Engineer: The target is the HTH-type transcriptional regulator CysL from Clostridium puniceum, possibly just one domain.

Target sequence: MILNYDFYKTFVTLSETNNFSKTAKKLNIVQSTVSTRIQELEKYLQTTLLERTNKTVSLTQAGFNFFPL

Starting antibody Fv, numbered sequentially along each chain: VH: QVQLQESGAEVMKPGASVKISCKATGYTFTDTPMEWVKQRPGHGLEWIGEIDPEDGSTYYNEKFKGKATFTADTSSNTAYMQLSSLTSEDSAVYYCARSNMRGTYWGQGTTLTVSS VL: DIELTQSPATLSVTPGDSVSLSCRASQSVRKELHWYQQKSHESPRLLIKYASNLQSGIPSRFSGSGSGTDFTLSINSVETEDFGMYFCQQSLENPDTFGGGTKLEIK

Computed backbone of the complex, before any changes:
């Protein structure tokens, strides 16, 4: 798997919007690509970064700790 | 940095209406909903509801339906809350706030006093 | 609505003491529980997000734990600037709700 800046940027943008649809729109990609990028990032890291909520999604501890780049 | 600047304190008579503003800077206004919170001494914090500036959609806490009305102006990055049919129970500090996965930022608060 | 019950209502301590504040939810909020500090004449300040994630700029003497219905904010070795009100908030379900608060005061 090749991890690049776009996957990181997708995660960062999602953390700012807390919304898959808004993230897709902001990055000019389709929502399924947002989901795929997050899934591939989680697979690469061997951990989950997100947890589903009633409103949207929230960060796991790993997702919270992943940020400081 | 994220900053939410609310309008100034208001003194109103019962039965009137008031409109409180919240100007957002330091982030993309349409990224997250703007939330409104009421605080009275002895009553803690009460979530009034939210507006998504992107499409204007709203959610109101049932307790505040008919009392509060939210609007947003994306050209000025400003959210508004109108409170109608004011009573002494509406005397409080009102905050706007916005949250994402990373944190929550609050306005400085707008003090509303409703007196006869 | 999900009710949050904070206890105790008031906690009187001497600087240097370690304390724990409780927040209990009427139903599971998973990890969607956040802690705020509010000092006199100020807006609330986020301390802990998602039950346990310490916000940037918040001293490491603050920590949070719990999930589901039972949550704790701990302050190891209270300092004089820590006195004030502490609130929990759930964001799992609309309407968001807040606990009634715990006042941390000097003994």
């Amino acid at each position: 798997m090749i991890l690049n800046y776009d996957f990181y940027k997708t995660f960062v943008t999602l953390s700012e919007t807390n919304n898959f649809s808004k993230t897709a729109k902001k990055l000019n990609i389709v929502q399924s690509t947002v989901s795929t990028r997050i899934q591939e990032l989680e697979k690469y890291l061997q951990t989950t970064l997100l947890e589903r909520t009633n409103k949207t999604v929230s960060l796991t501890q790993a997702g919270f700790n992943f940020f400081p780049l | 940095q994220v900053q939410l600047q609310e309008s100034g304190a208001e003194v109103m008579k019962p039965g009137a209406s008031v409109k409180i503003s919240c100007k957002a800077t330091g982030y993309t206004f349409t990224d997250t909903p703007m939330e409104w919170v009421k605080q009275r001494p002895g009553h803690g914090l009460e979530w009034i509801g939210e507006i998504d500036p992107e499409d204007g959609s709203t959610y109101y806490n049932e307790k505040f339906k008919g009392k509060a009305t939210f609007t947003a102006d994306t050209s000025s990055n400003t959210a508004y809350m109108q409170l109608s049919s004011l009573t002494s129970e509406d005397s409080a500090v009102y905050y706007c706030a916005r949250s994402n996965m990373r944190g929550t930022y609050w306005g400085q608060g707008t003090t509303l006093t409703v007196s006869s | 609505d999900i009710e949050l019950t904070q206890s105790p209502a008031t906690l009187s301590v001497t600087p240097g003491d370690s304390v724990s504040l409780s927040c209990r939810a009427s139903q599971s909020v998973r990890k969607e529980l956040h802690w705020y500090q509010q000092k006199s004449h100020e807006s609330p300040r986020l301390l802990i997000k998602y039950a346990s994630n310490l916000q940037s700029g918040i001293p490491s003497r603050f920590s949070g734990s719990g999930s589901g219905t039972d949550f704790t904010l701990s302050i190891n070795s209270v300092e004089t600037e820590d006195f004030g009100m502490y609130f929990c908030q759930q964001s799992l379900e609309n309407p968001d709700t807040f606990g009634g608060g715990t006042k941390l005061e000097i003994k």

Analyst: All structures and outcomes here come from computational modelling, not measurement.

Engineer: Suppose H:D31S is present. Is the antibody predicted to bind more poorly?

Analyst: Yes, more poorly. H:Asp31, in CDR-H1, forms a salt bridge with the target's Lys26, packs on Thr17 and hydrogen-bonds to Lys22 through its backbone. Serine only grazes this patch. The acid's attraction to Lys26 apparently outweighs its closeness to Glu16.

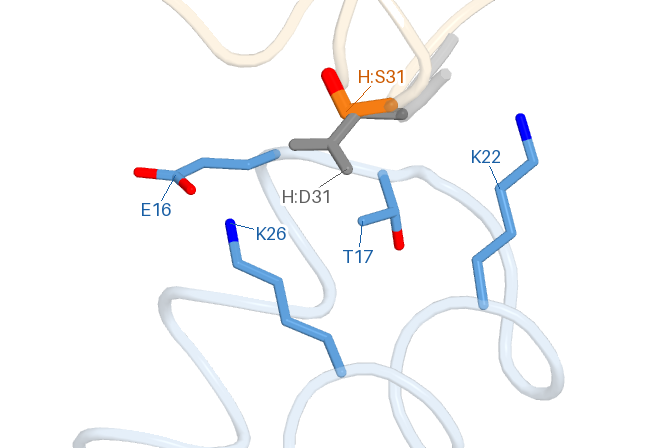
H:D31S near Glu16, Thr17, Lys22 and Lys26, with the old side chain gray, the new one orange and target residues blue. Throughout, dashed lines are the polar contacts of just the one model drawn; a bond that most other predictions lack is treated as absent in the text.

Engineer: Do H:T32E, H:M101G, L:E32S and L:L92R together improve or worsen predicted binding?

Analyst: They worsen it greatly, leaving no reliable pose. Glycine removes the CDR-H3 side chain that lies against target Leu14, Leu50, Val57 and Leu59. That is a plausible cause, but the mutations cannot be separated. Unprefixed residues from here on are likewise the target's.

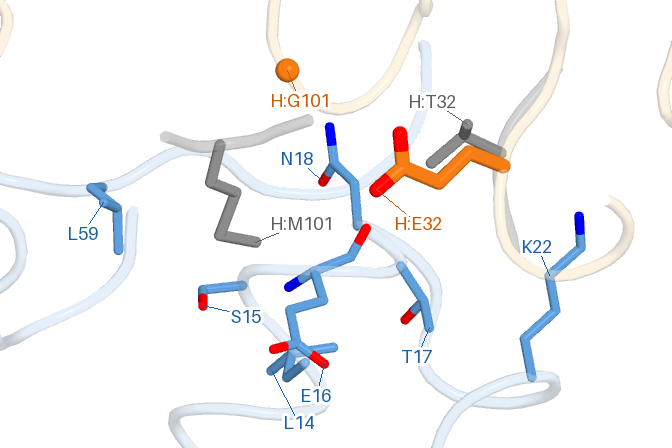
H:M101G and H:T32E laid onto the earlier pose, near Leu14, Ser15, Thr17 and Leu59.

Engineer: Do H:G103N, L:K31R, L:Q55I and L:N94Y make a better or worse binder?

Analyst: A better one, by prediction, and all four enter the baseline. In CDR-L1, lysine hardly reaches Glu51, whereas L:Arg31 forms a salt bridge with it and a hydrogen bond to the Leu59 backbone. L:Tyr94 trades a hydrogen bond to Lys55 for packing against it. H:Asn103 has no stable contact, and L:Ile55 only brushes Phe64. The credit belongs to the set.

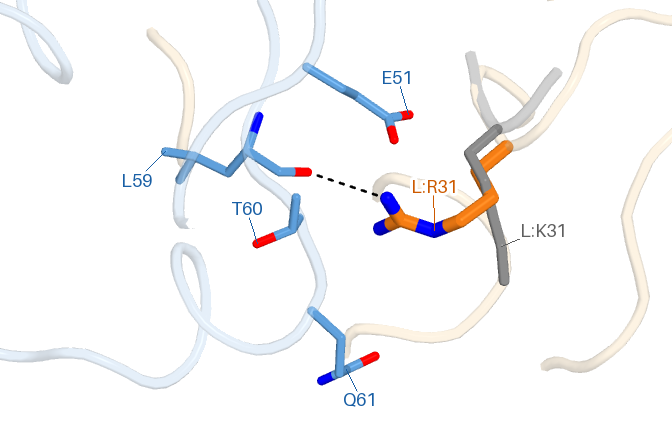
L:K31R beside Glu51, Leu59, Thr60 and Gln61.

Engineer: Is modelled binding worse or better with H:T32D?

Analyst: Worse. H:Thr32 rests on Thr17; aspartate loses that packing, and neighbouring H:Asp31 stops packing on Lys26. Another negative charge near Glu16 may also be unwelcome.

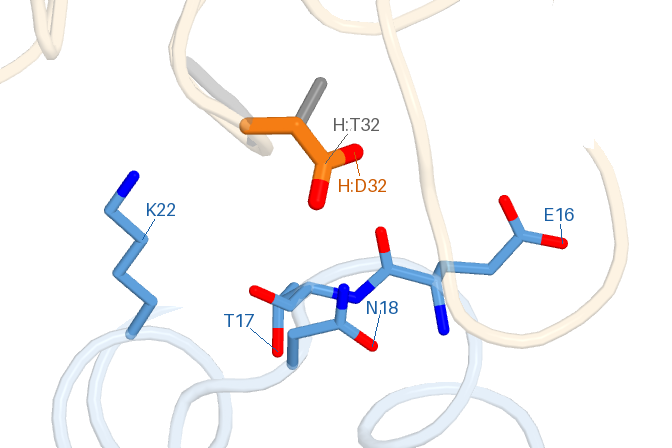
H:T32D near Glu16, Thr17, Asn18 and Lys22.

Engineer: Imagine the baseline with only H:M101V changed. How does its affinity compare?

Analyst: Predicted affinity is far lower. Valine keeps the backbone hydrogen bond with Ser15 but loses methionine's packing on Leu14, Leu50 and Val57. This hydrophobic pocket between helix and strands seems to need length as well as nonpolar character.

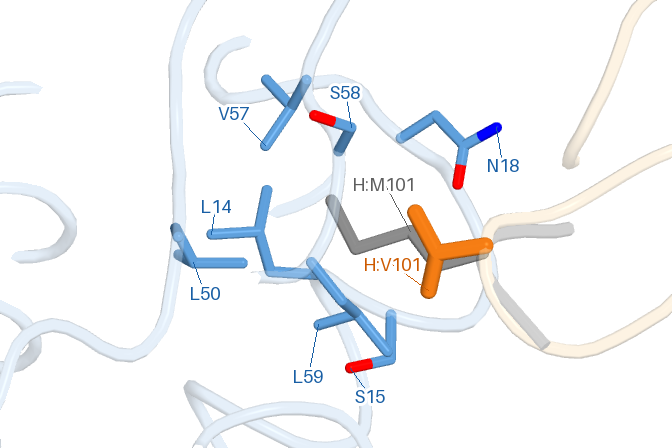
H:M101V among Leu14, Ser15, Asn18, Leu50, Val57 and Leu59.

Engineer: Does the L:L92D variant gain or lose affinity?

Analyst: It gains predicted affinity and becomes the baseline. In CDR-L3, leucine merely packs on Thr53 and Asn54. Aspartate hydrogen-bonds to the side chain and backbone of Asn54, while its own backbone bonds with that of Lys55. L:Arg30 also bonds to Asn54. This polar loop seems to reward a hydrogen-bond acceptor, even though bonds to Arg52 and Gln61 disappear elsewhere.

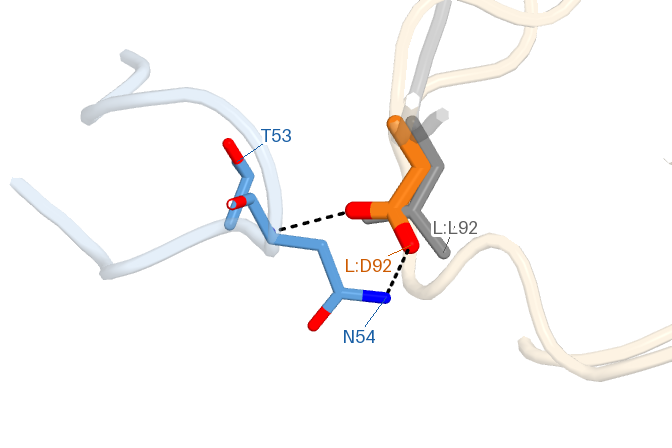
L:L92D beside Thr53 and Asn54.

Engineer: Suppose we add H:N100Y. Is the binder poorer?

Analyst: Yes, it is predicted to be. H:Asn100 hydrogen-bonds to Glu16, while tyrosine only packs there. H:Arg102 also loses its bonds to the Gly63 and Phe64 backbones, suggesting that the ring unsettles CDR-H3.

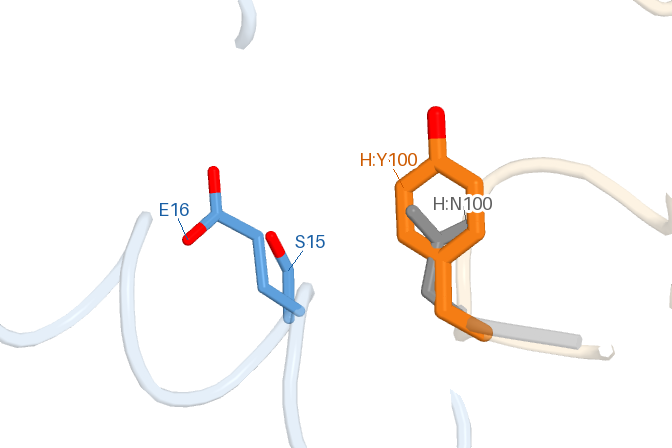
H:N100Y beside Ser15 and Glu16.

Engineer: Does H:M101Q improve or worsen binding?

Analyst: It worsens modelled binding. Glutamine is about as long as methionine and hydrogen-bonds to Asn18 and the Val57 backbone, yet loses the packing on Leu14, Leu50 and Val57. Polar bonds appear to be a poor substitute in this pocket.

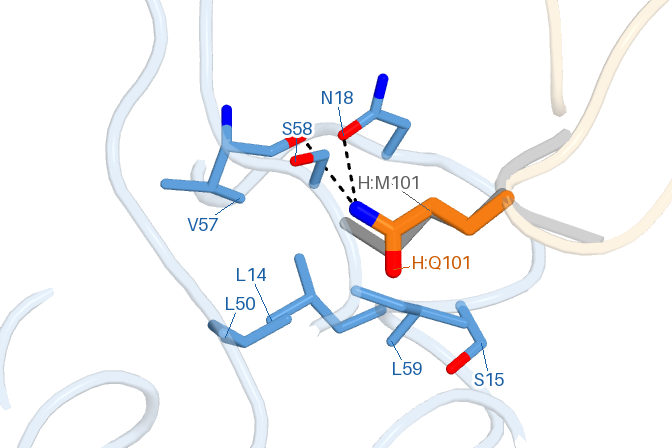
H:M101Q among Leu14, Asn18, Leu50, Val57 and Leu59.

Engineer: Does L:R30N make a better or worse binder?

Analyst: Neither; the prediction stays comparable, and the baseline stands. Asparagine gives up arginine's packing on Thr53 and hydrogen bond to Asn54. Those contacts seem dispensable, or are offset by a new bond from the L:Ser91 backbone to Lys55.

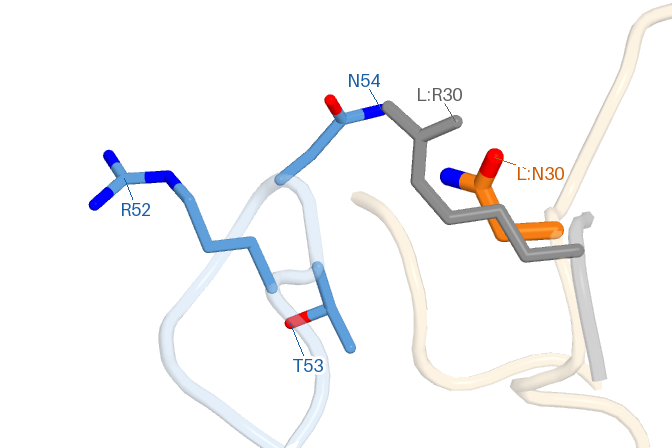
L:R30N near Arg52, Thr53 and Asn54.

Engineer: Is binding worse or better with H:R102F, L:R30D, L:D92L and L:Y94N?

Analyst: Worse, in the model. H:Phe102 packs among Phe11, Phe64 and Phe67 but cannot make arginine's hydrogen bonds to the backbones of Gly63, Phe64 and Phe66. L:Leu92 loses the bonds to Asn54, L:Asp30 scarcely meets Thr53, and L:Asn94 leaves Lys55. No single mutation can be blamed.

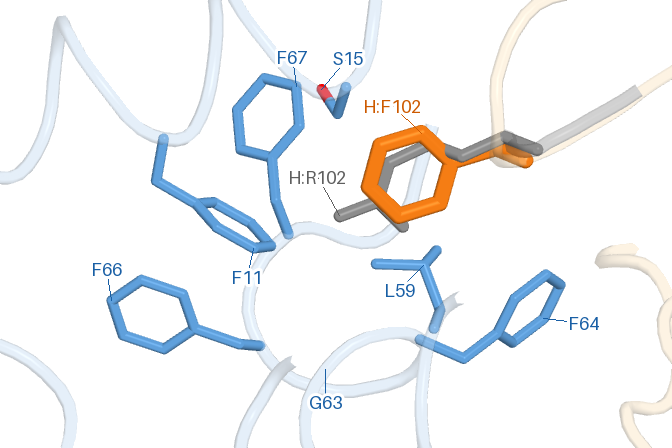
H:R102F near Phe11, Gly63, Phe64, Phe66 and Phe67.

Engineer: Imagine a variant differing only by L:L54I. How does it compare?

Analyst: Expected affinity is roughly unchanged, so leucine stays. Either side chain at this CDR-L2 position makes only glancing contact with Phe64.

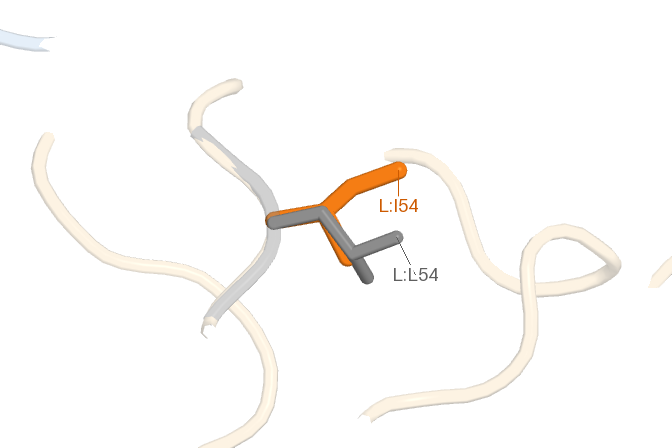
L:L54I, with no target residue close enough to draw.

Engineer: Does L:Y94F gain or lose affinity?

Analyst: Neither; predicted affinity is conserved. Both rings pack on Lys55, so the hydroxyl seems unnecessary. The baseline keeps tyrosine.

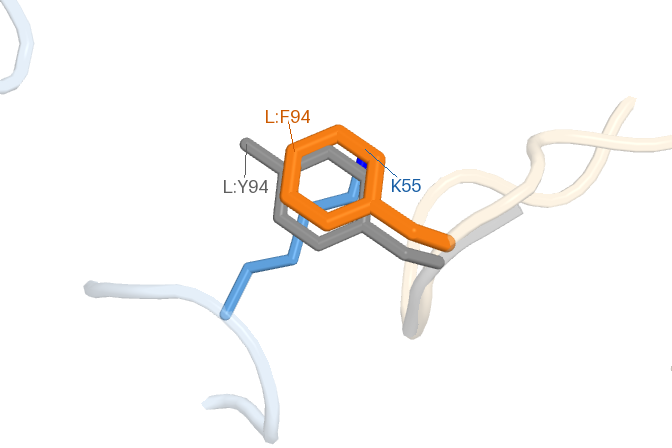
L:Y94F beside Lys55.

Engineer: Suppose H:R102S is present. Is this a poorer binder?

Analyst: Yes, the model says so. Arginine packs on Leu59 and Phe64 and donates hydrogen bonds to the backbone around Gly63 to Phe66. Serine is probably too short for either job, and L:Lys49 and L:Tyr50 also lose their packing on Phe64.

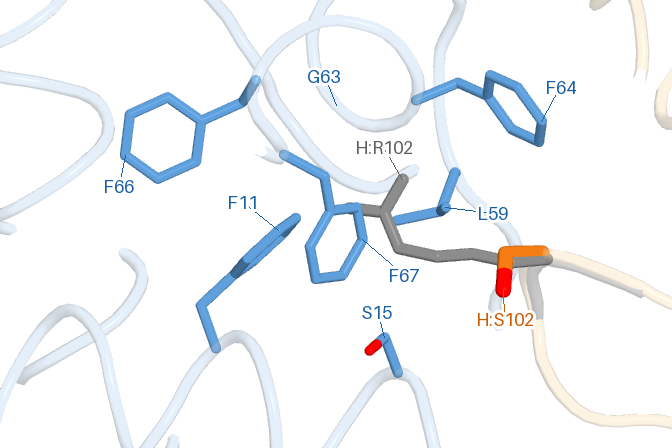
H:R102S near Leu59, Gly63, Phe64 and Phe66.

Engineer: Does L:R31H improve or worsen binding?

Analyst: Neither; it looks neutral in the prediction, and arginine stays. In this baseline, L:Arg31 only skims Glu51 and Gln61, so its earlier salt bridge is not constant. Histidine hydrogen-bonds to Glu51 without evident benefit.

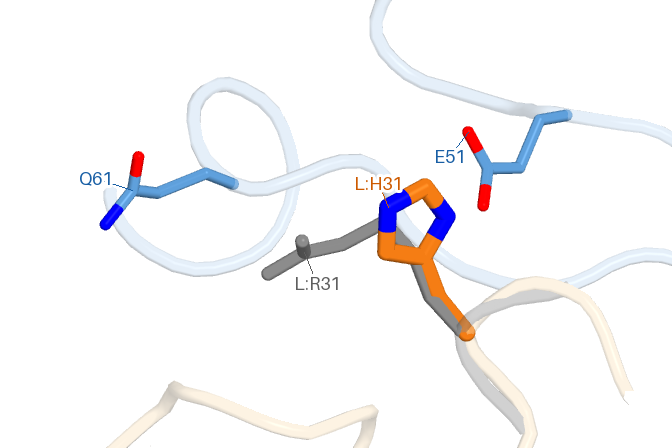
L:R31H near Glu51 and Gln61.

Engineer: Does L:E93M make a better or worse binder?

Analyst: Neither; computed binding is comparable. Glutamate sits loosely by Asn54 and Lys55, and methionine's added packing on Asn54 seems worth little. It is not carried forward.

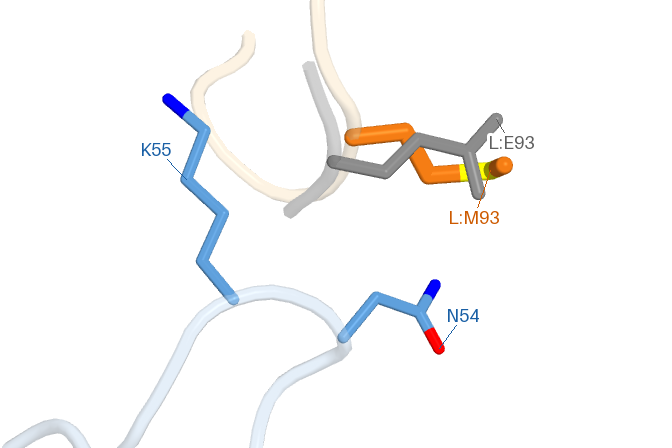
L:E93M beside Asn54 and Lys55.

Engineer: Is binding worse or better with L:Y50D?

Analyst: Better, as predicted, and it joins the baseline. Tyrosine in CDR-L2 packs on Ser58, Leu59 and Phe64, whereas aspartate hardly meets the first two, and L:Lys49 loses its packing on Phe64. The contacts do not explain this gain.

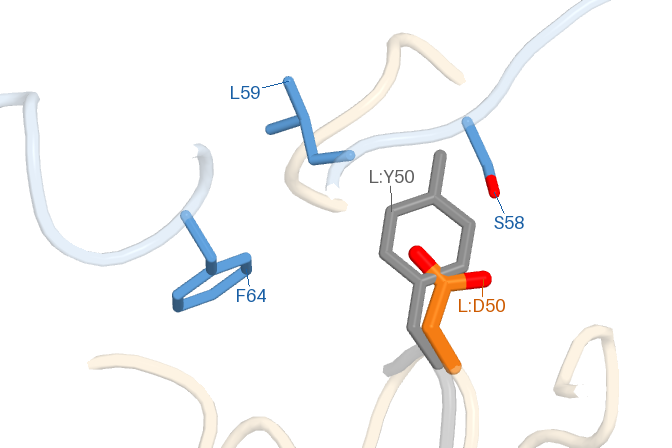
L:Y50D near Ser58, Leu59 and Phe64.

Engineer: Imagine changing only H:M101N. How does affinity compare?

Analyst: Modelled affinity is lower. Asparagine keeps the backbone bond with Ser15 and adds a hydrogen bond to Asn18. Like valine and glutamine, though, it loses the packing on Leu14, Leu50 and Val57, the likely common cause.

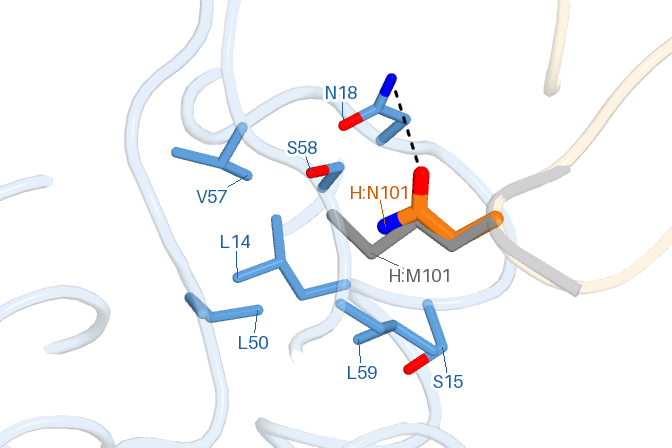
H:M101N among Leu14, Ser15, Asn18, Leu50 and Val57.

Engineer: Does a variant with L:N53H, L:I55E, L:D92T and L:E93D gain or lose affinity?

Analyst: It loses a great deal of predicted affinity. L:Thr92 drops aspartate's hydrogen bonds to Asn54, and L:Glu55 has no lasting contact. L:His53 still packs on Phe64, and L:Asp93 still bonds to Asn54. Elsewhere, the H:Arg98 salt bridge to Glu16 and the L:Glu32 bond to Ser58 vanish. Position 92 is a reasonable suspect, but is not isolated here.

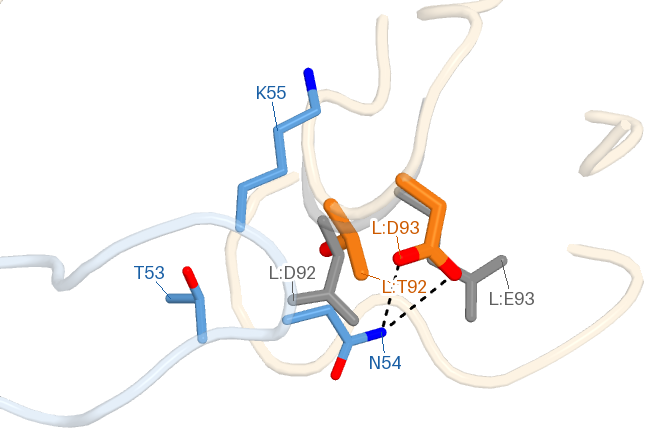
L:D92T and L:E93D beside Thr53, Asn54 and Lys55.

Engineer: Which design is best overall?

Analyst: The one carrying H:G103N, L:K31R, L:Q55I, L:N94Y, L:L92D and L:Y50D. It is predicted to bind far better than the start, with a confidently modelled interface.

Final sequence: VH: QVQLQESGAEVMKPGASVKISCKATGYTFTDTPMEWVKQRPGHGLEWIGEIDPEDGSTYYNEKFKGKATFTADTSSNTAYMQLSSLTSEDSAVYYCARSNMRNTYWGQGTTLTVSS VL: DIELTQSPATLSVTPGDSVSLSCRASQSVRRELHWYQQKSHESPRLLIKDASNLISGIPSRFSGSGSGTDFTLSINSVETEDFGMYFCQQSDEYPDTFGGGTKLEIK

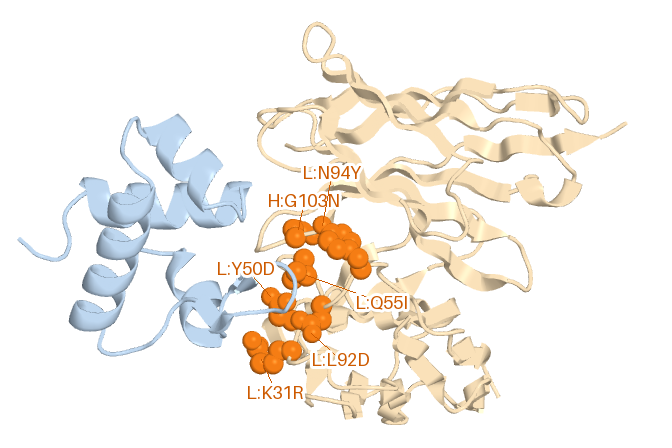
The final complex, with the target pale blue, the binder pale orange and side chains that differ from the start as orange spheres.

Engineer: What does this target want from a binder?

Analyst: The predictions favor a long, flexible, nonpolar side chain at H:101, where methionine reaches Leu14, Leu50, Val57 and Leu59. Beside it, they favor H:Arg102 bonding to the backbone near Phe64, and a small polar H:Asn100 against Glu16.

Acids suit the lysine-rich helix. H:Asp31 pairs with Lys26, while H:Asp52 and H:Glu54, never varied, pair with Lys22. On the light chain, aspartate is favored at L:92 for hydrogen bonding to Asn54, and at L:50 for unclear reasons. Either tyrosine or phenylalanine at L:94 can lie against Lys55. L:30, L:31, L:54 and L:93 tolerate the single mutations tried.

The predictions argue against short or polar residues at H:101, serine at H:31 or H:102, a bulky ring at H:100 and an acid at H:32.